# Mutating a nanobody against a cytochrome b5-like protein

Target, a cytochrome b5-like protein from Protostomia: MPLNEVKVPMKEYSREEVKKHCNQQDCWIIIDRQVYDVTQYLAEHPGGVDVILEYGGRDATAAFLQKGHSADAEEILSSYLIGSLRT

Starting nanobody, numbered sequentially rather than by an antibody scheme: QVQLQESGGGLVQPGGSLRLSCAASGDLFRLISMGWYRQAPGHQRELVAVKYRLIYIEYTESVKGRFTISRDNARKMVYLQMNSLKPEDTAVYYCNARLPVGPVGSRVKENYWGQGTQVTVSS

A model of the two together, with the target as the first chain:
Amino acid sequence: MPLNEVKVPMKEYSREEVKKHCNQQDCWIIIDRQVYDVTQYLAEHPGGVDVILEYGGRDATAAFLQKGHSADAEEILSSYLIGSLRT
Amino acid sequence: QVQLQESGGGLVQPGGSLRLSCAASGDLFRLISMGWYRQAPGHQRELVAVKYRLIYIEYTESVKGRFTISRDNARKMVYLQMNSLKPEDTAVYYCNARLPVGPVGSRVKENYWGQGTQVTVSS
Repeated sequence: MPLNEVKVPMKEYSREEVKKHCNQQDCWIIIDRQVYDVTQYLAEHPGGVDVILEYGGRDATAAFLQKGHSADAEEILSSYLIGSLRT
Repeated sequence: QVQLQESGGGLVQPGGSLRLSCAASGDLFRLISMGWYRQAPGHQRELVAVKYRLIYIEYTESVKGRFTISRDNARKMVYLQMNSLKPEDTAVYYCNARLPVGPVGSRVKENYWGQGTQVTVSS
């Protein structure tokens, strides 16, 4: 008799879920359909947060691609990957 | 827990071409980058090409314009197209994958390597 299924931690998110994470204390961004929780980064880099907060809860792919980010930017970003967008 | 298997090496004349393939297995969800390194006898392993998850690609100067890295995420493959090969490109070529270790926010990273594939460019 199956009683309860333990929910597997979600690696896929809807855009509606991501949109809720849009402030300095709880900030997610989307880049190339990947979801990043950058809250800790913002807490550690208060002087640079306004640009990232502009995209809190939103898709920053075009902005990221247009600015010609470096290997360092991708290295930092890789530490905060939490999942991908649900199709 | 990531395993890499290279193929496509061989003997080729100067000016020729080869395409190296690297098949990855295991969980690549948090992949940072995949790339190719090479090691000639008596030398240290050196970067050839690396492709990051999103957009950044880097090539060592001596291969720019001749080599192209590409990735097929669905098949978990990375490729190195090598054109206009020169004798100095002779080396064992290794596939590399980099992934973070630990929780979100950790700066610790781990490298995974394949067994290598020999490329020999000789007249």

All structures and binding effects here are computed, not measured.

## F to R at position 29, L to I at position 54

The binder's F29, in CDR1, rests on target I82 and G83. Its L54, in CDR2, touches target I31, D32, F64 and E74. Grafting both mutations onto the starting sequence improves its predicted grip, and this mutant becomes the parent sequence.

R29 lies against target M10 instead. I54 gives up D32 but keeps the other contacts and a backbone hydrogen bond to E74, while binder I55 loses target F64. Neither mutation can be credited alone.

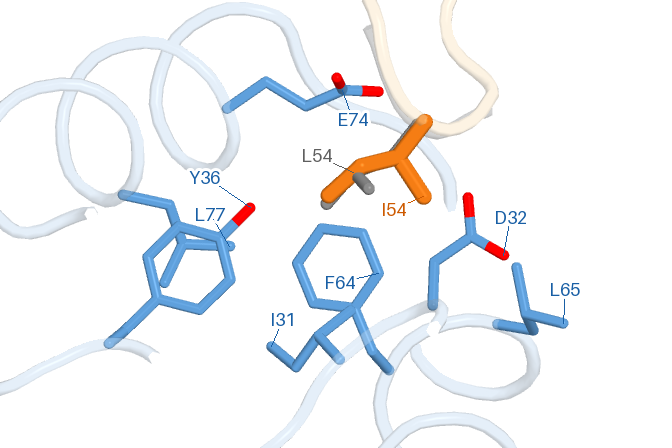
L to I at position 54 near target I31, F64 and E74, with the old side chain gray, the new one orange and target residues blue. The close-ups each come from a single predicted structure, whose polar contacts are dashed; a bond that most other predictions lack is treated as absent in the text.

## Y to V at position 52

In CDR2, Y52 lies against target A71, E74 and E75 and hydrogen-bonds to E75. When valine is introduced into the parent sequence, predicted binding declines sharply.

The mutant cannot be placed reliably on the target, so its contacts are unknown. Valine probably lacks both the reach and the hydroxyl needed at this helix. Tyrosine stays.

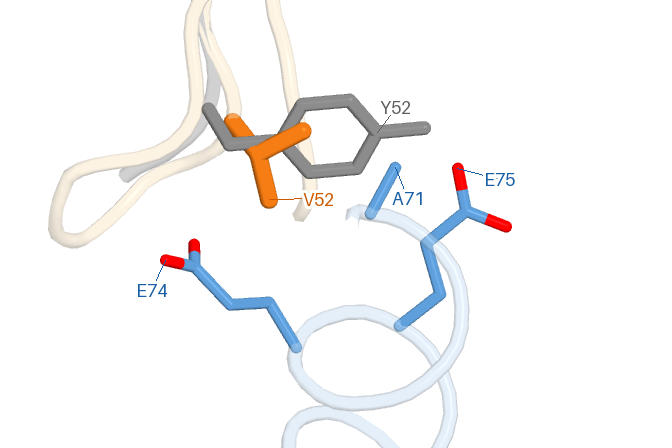
Y to V at position 52, with target A71, E74 and E75.

## K to R at position 109

In the parent sequence, K109 of CDR3 hydrogen-bonds to target S79. Here arginine is examined, and predicted binding is enhanced by it.

R109 forms a salt bridge with target E75 and hydrogen-bonds to the E75 backbone, S78 and S79. Its broad guanidinium group can probably serve more partners at once than lysine's single amine. The mutation is carried forward.

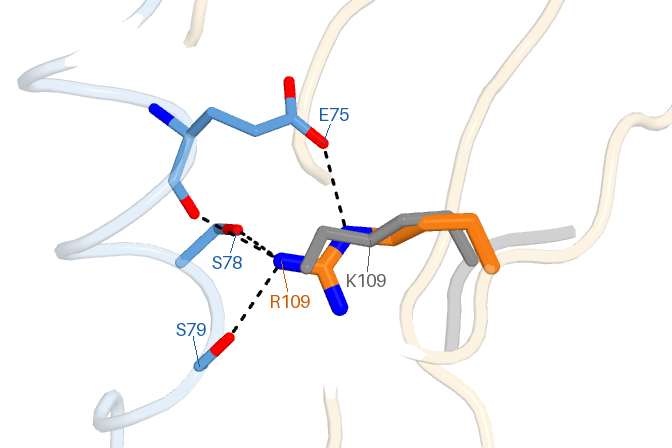
K to R at position 109, with target E75, S78 and S79.

## V to I at position 101

V101, in CDR3, makes no consistent contact with the target. Think of isoleucine here as neutral for predicted binding.

I101 only grazes target N4, so the extra carbon seems to bury little surface. The parent sequence keeps valine.

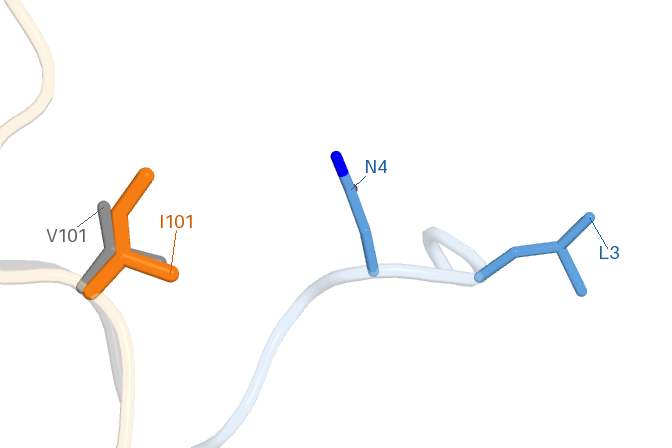
V to I at position 101, with target L3 and N4.

## I to F at position 54

I54 sits against target I31, F64 and E74, with a backbone hydrogen bond to E74. With phenylalanine in its place, affinity is predicted to fall steeply.

F54 keeps those contacts and adds target D32, L65 and L77, and binder I32 gains target E75. However, binder Y52 and R109 lose their hydrogen bonds to target E75 and S78, respectively, and binder R30 leaves target M10. A site that accepts leucine and isoleucine may be too tight for a ring, which touches more but unsettles other contacts. Isoleucine is retained.

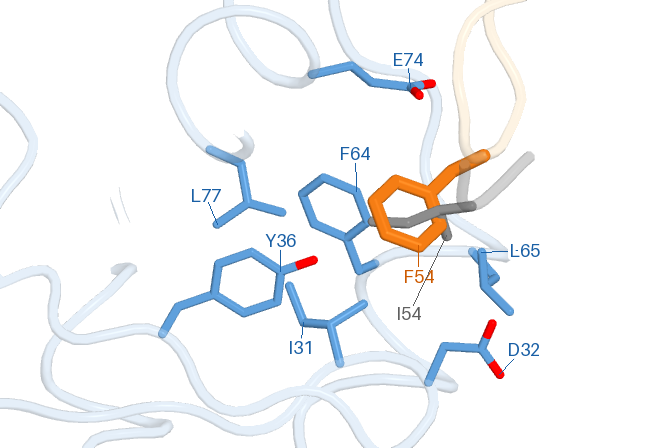
I to F at position 54, with target I31, D32, F64, L65, E74 and L77.

## Y to A at position 56

Y56, in CDR2, covers target H69, S70 and A71, and its backbone hydrogen-bonds to E74. Grafting alanine onto the parent sequence leaves its modelled grip about the same.

A56 keeps the hydrogen bond and touches A71 and E74, while binder E58 also reaches target A71. The backbone probably matters more here than the ring. The mutation is not adopted.

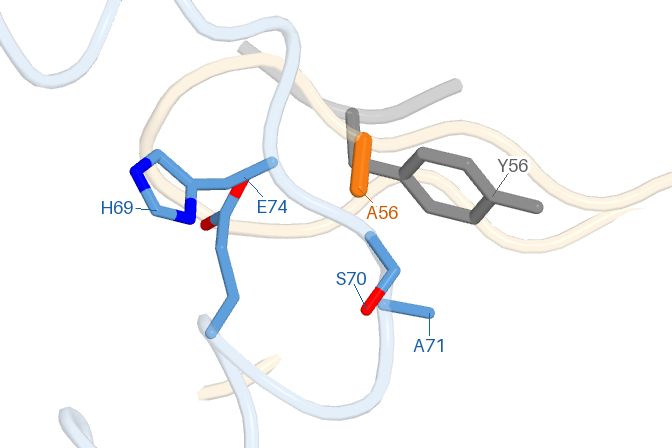
Y to A at position 56, with target H69, S70, A71 and E74.

## I to V at position 55

I55, in CDR2, contacts target L65 and H69 and makes another backbone hydrogen bond to E74. When valine is introduced, predicted binding holds steady.

V55 preserves all these interactions, suggesting that isoleucine's extra carbon is dispensable. The parent sequence is unchanged.

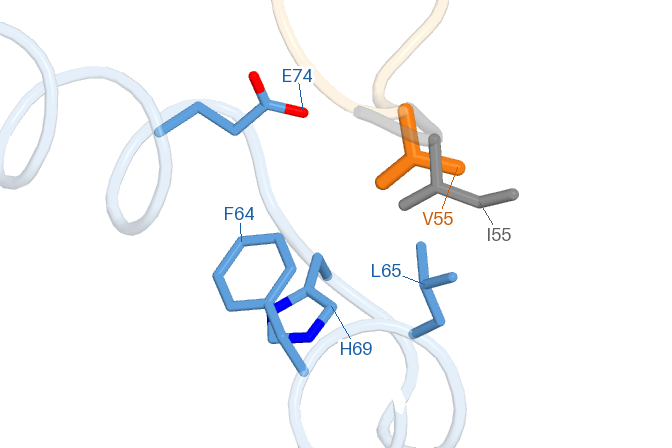
I to V at position 55, with target L65, H69 and E74.

## R to W at position 29

R29 leans on target M10. Tryptophan is examined in its place, and computed binding is enhanced.

W29 spreads across target V8, P9, M10, L81 and I82 and hydrogen-bonds to the V8 backbone. In CDR3, binder P103 gains target V6 and binder V108 gains target L3, though binder R30 loses target M10. The indole likely suits this patch by pairing a wide nonpolar face with a hydrogen-bond donor. This mutant becomes the parent sequence.

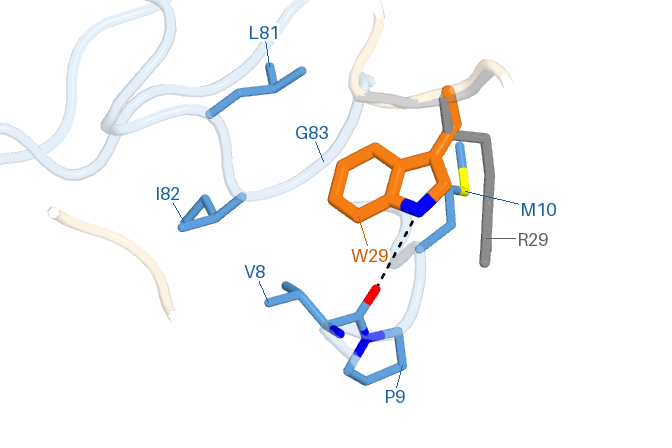
R to W at position 29, with target V8, P9, M10, L81 and I82.

## W to V at position 29

W29 spans the target patch formed by V8, P9, M10, L81 and I82. Think of valine here as a downgrade to predicted binding.

V29 reaches only M10 and loses the hydrogen bond to V8. Binder R30 also lets go of target V8, and binder V101 of target L3 and N4. Nonpolar character without enough size appears insufficient, and tryptophan stays.

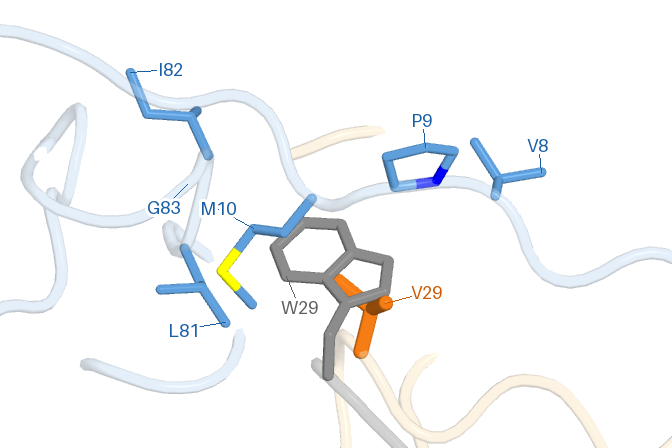
W to V at position 29, with target V8, P9, M10, L81 and I82.

## V to I at position 101, with W29 present

Binder V101 now rests against target L3 and N4. With isoleucine substituted, predicted affinity stays roughly put.

I101 merely brushes L3. The contacts do not explain why this costs so little, and valine remains.

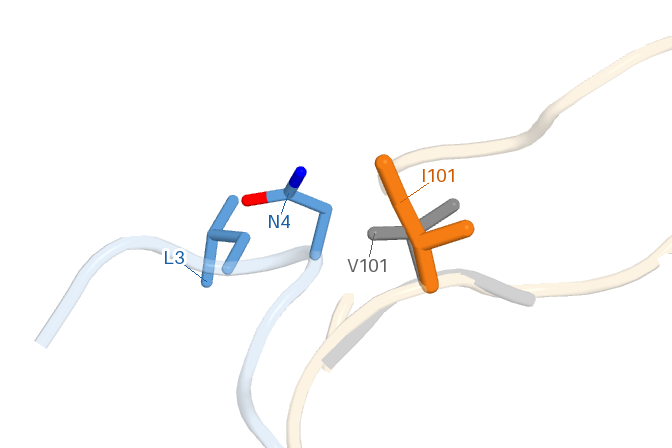
V to I at position 101, beside target L3 and N4.

## I to F at position 32, V to G at position 101

The binder's I32, in CDR1, touches target S78, and its V101 touches target L3 and N4. Grafting both mutations onto the parent sequence greatly loosens its predicted grip.

F32 adds target E75, whereas G101 has no lasting contact, and binder P103 and V108 lose target V6 and L3. The ring may crowd the helix, or glycine may make CDR3 too flexible. The effects cannot be separated, and neither mutation is kept.

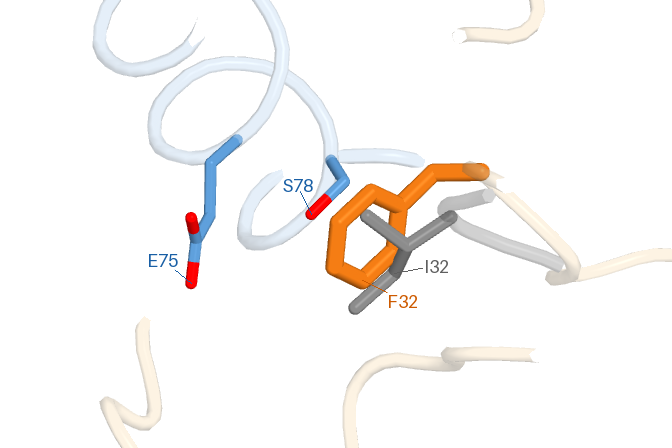
I to F at position 32, with target E75 and S78.

## R to L at position 107

R107, in CDR3, forms a salt bridge with target E44. When leucine is introduced, modelled binding changes little.

L107 loses the bridge and only skims target S79. Perhaps the charge pair gains little over contact with water. The parent sequence keeps arginine.

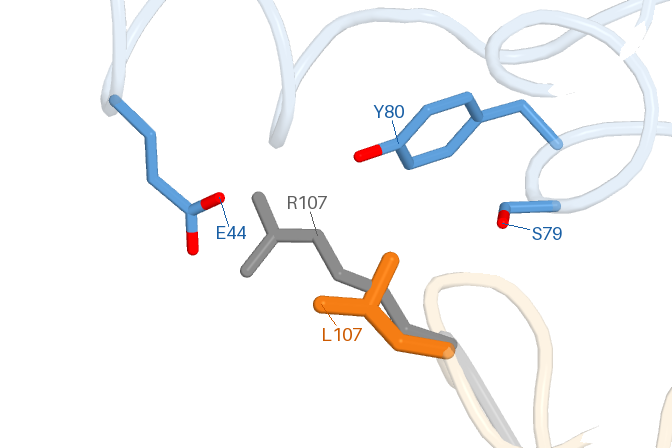
R to L at position 107, with target E44, S79 and Y80.

## V to Y at position 101, S to R at position 106

In CDR3, V101 meets target L3 and N4, and S106 makes a backbone-mediated hydrogen bond with target S79. Here the two mutations are examined together, and predicted binding is greatly diminished.

The nanobody shifts position. Y101 contacts target E75, including through a backbone hydrogen bond, while R106 finds no stable partner. Binder Y52 and R53 gain contact with target E75 and Q34, but binder W29, R30 and I32 lose target I82, V8 and S78, respectively. Either larger side chain could be disrupting the fit, and both are discarded.

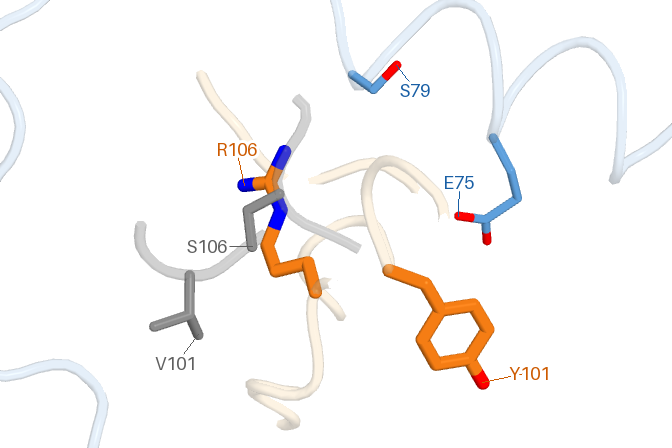
V to Y at position 101 and S to R at position 106, with target E75 and S79 and the old binder laid onto the new pose.

## G to F at position 102, R to K at position 109

G102, in CDR3, shares a backbone-to-backbone hydrogen bond with target L3, while R109 bonds to target E75, S78 and S79. Think of this pair of mutations as a large downgrade to predicted binding.

F102 trades its hydrogen bond for contact with target V6 and V8, and K109 hardly engages arginine's partners. Binder P103 and V108 lose target V6 and L3, although binder Y52 gains contact with target E75. Lysine's weaker showing earlier suggests it contributes, but the share due to phenylalanine is unknown. Neither is carried forward.

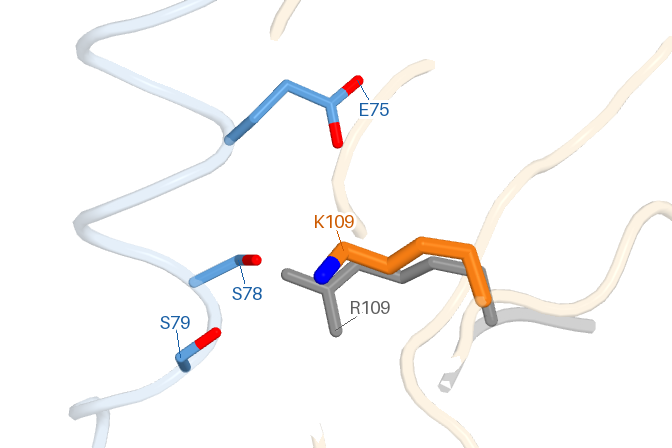
R to K at position 109, with target E75, S78 and S79.

## V to L at position 101, S to I at position 106

Binder V101 contacts target L3 and N4, and binder S106 hydrogen-bonds with target S79. With both mutations, affinity is expected to stay about level.

L101 keeps valine's contacts, I106 exchanges the hydrogen bond for contact with target L3, and binder G105 gains a backbone hydrogen bond with target Q40. Gains and losses may cancel. The parent sequence stands.

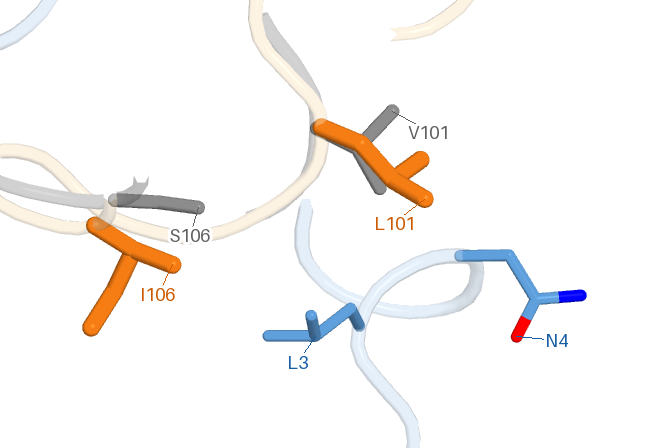
V to L at position 101 and S to I at position 106, with target L3 and N4.

## V to A at position 108

V108, in CDR3, touches target L3. Grafting alanine onto the parent sequence leaves its predicted grip essentially unchanged.

A108 has no persistent target contact, implying that this one is peripheral. Valine is kept.

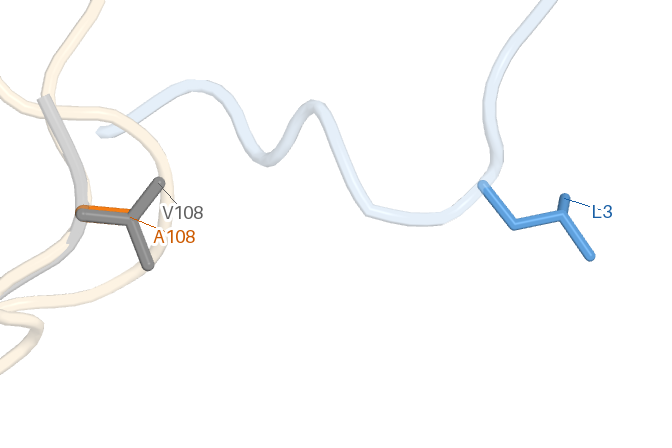
V to A at position 108, with target L3.

## The resulting design

The best design carries F to W at position 29, L to I at position 54 and K to R at position 109. It is predicted to bind far better than the start, with a confidently modelled interface.

Final sequence: QVQLQESGGGLVQPGGSLRLSCAASGDLWRLISMGWYRQAPGHQRELVAVKYRIIYIEYTESVKGRFTISRDNARKMVYLQMNSLKPEDTAVYYCNARLPVGPVGSRVRENYWGQGTQVTVSS

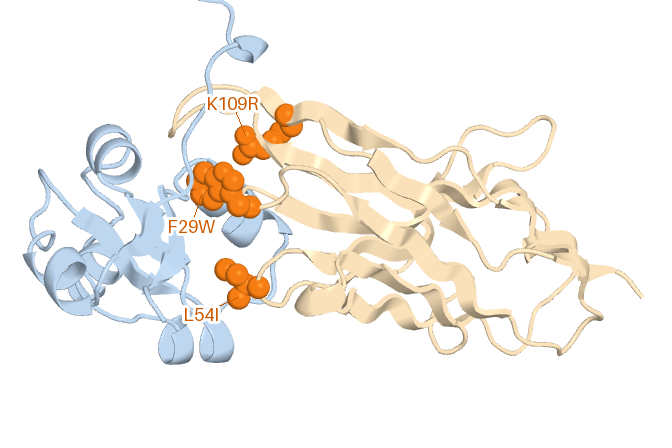
The final complex, with the target pale blue, the binder pale orange and side chains that differ from the start as orange spheres.

## What the target wants

The predictions favor tryptophan at binder position 29, covering target V8 to M10, L81 and I82, and arginine at 109, linking target E75, S78 and S79. In CDR2 they favor tyrosine at 52 against target E75 and an aliphatic residue such as isoleucine at 54 against target I31 and F64, with backbone hydrogen bonds from binder positions 53 to 56 converging on target E74.

Binder positions 55, 56, 107 and 108 tolerate the smaller side chains tried, and 101 accepts valine, isoleucine or, in one pairing, leucine. The predictions argue against valine at 29 or 52, phenylalanine at 54 and lysine at 109. They also disfavor the pairs F32 with G101, Y101 with R106, and F102 with K109. Added bulk appears useful only where it leaves the surrounding interface largely intact.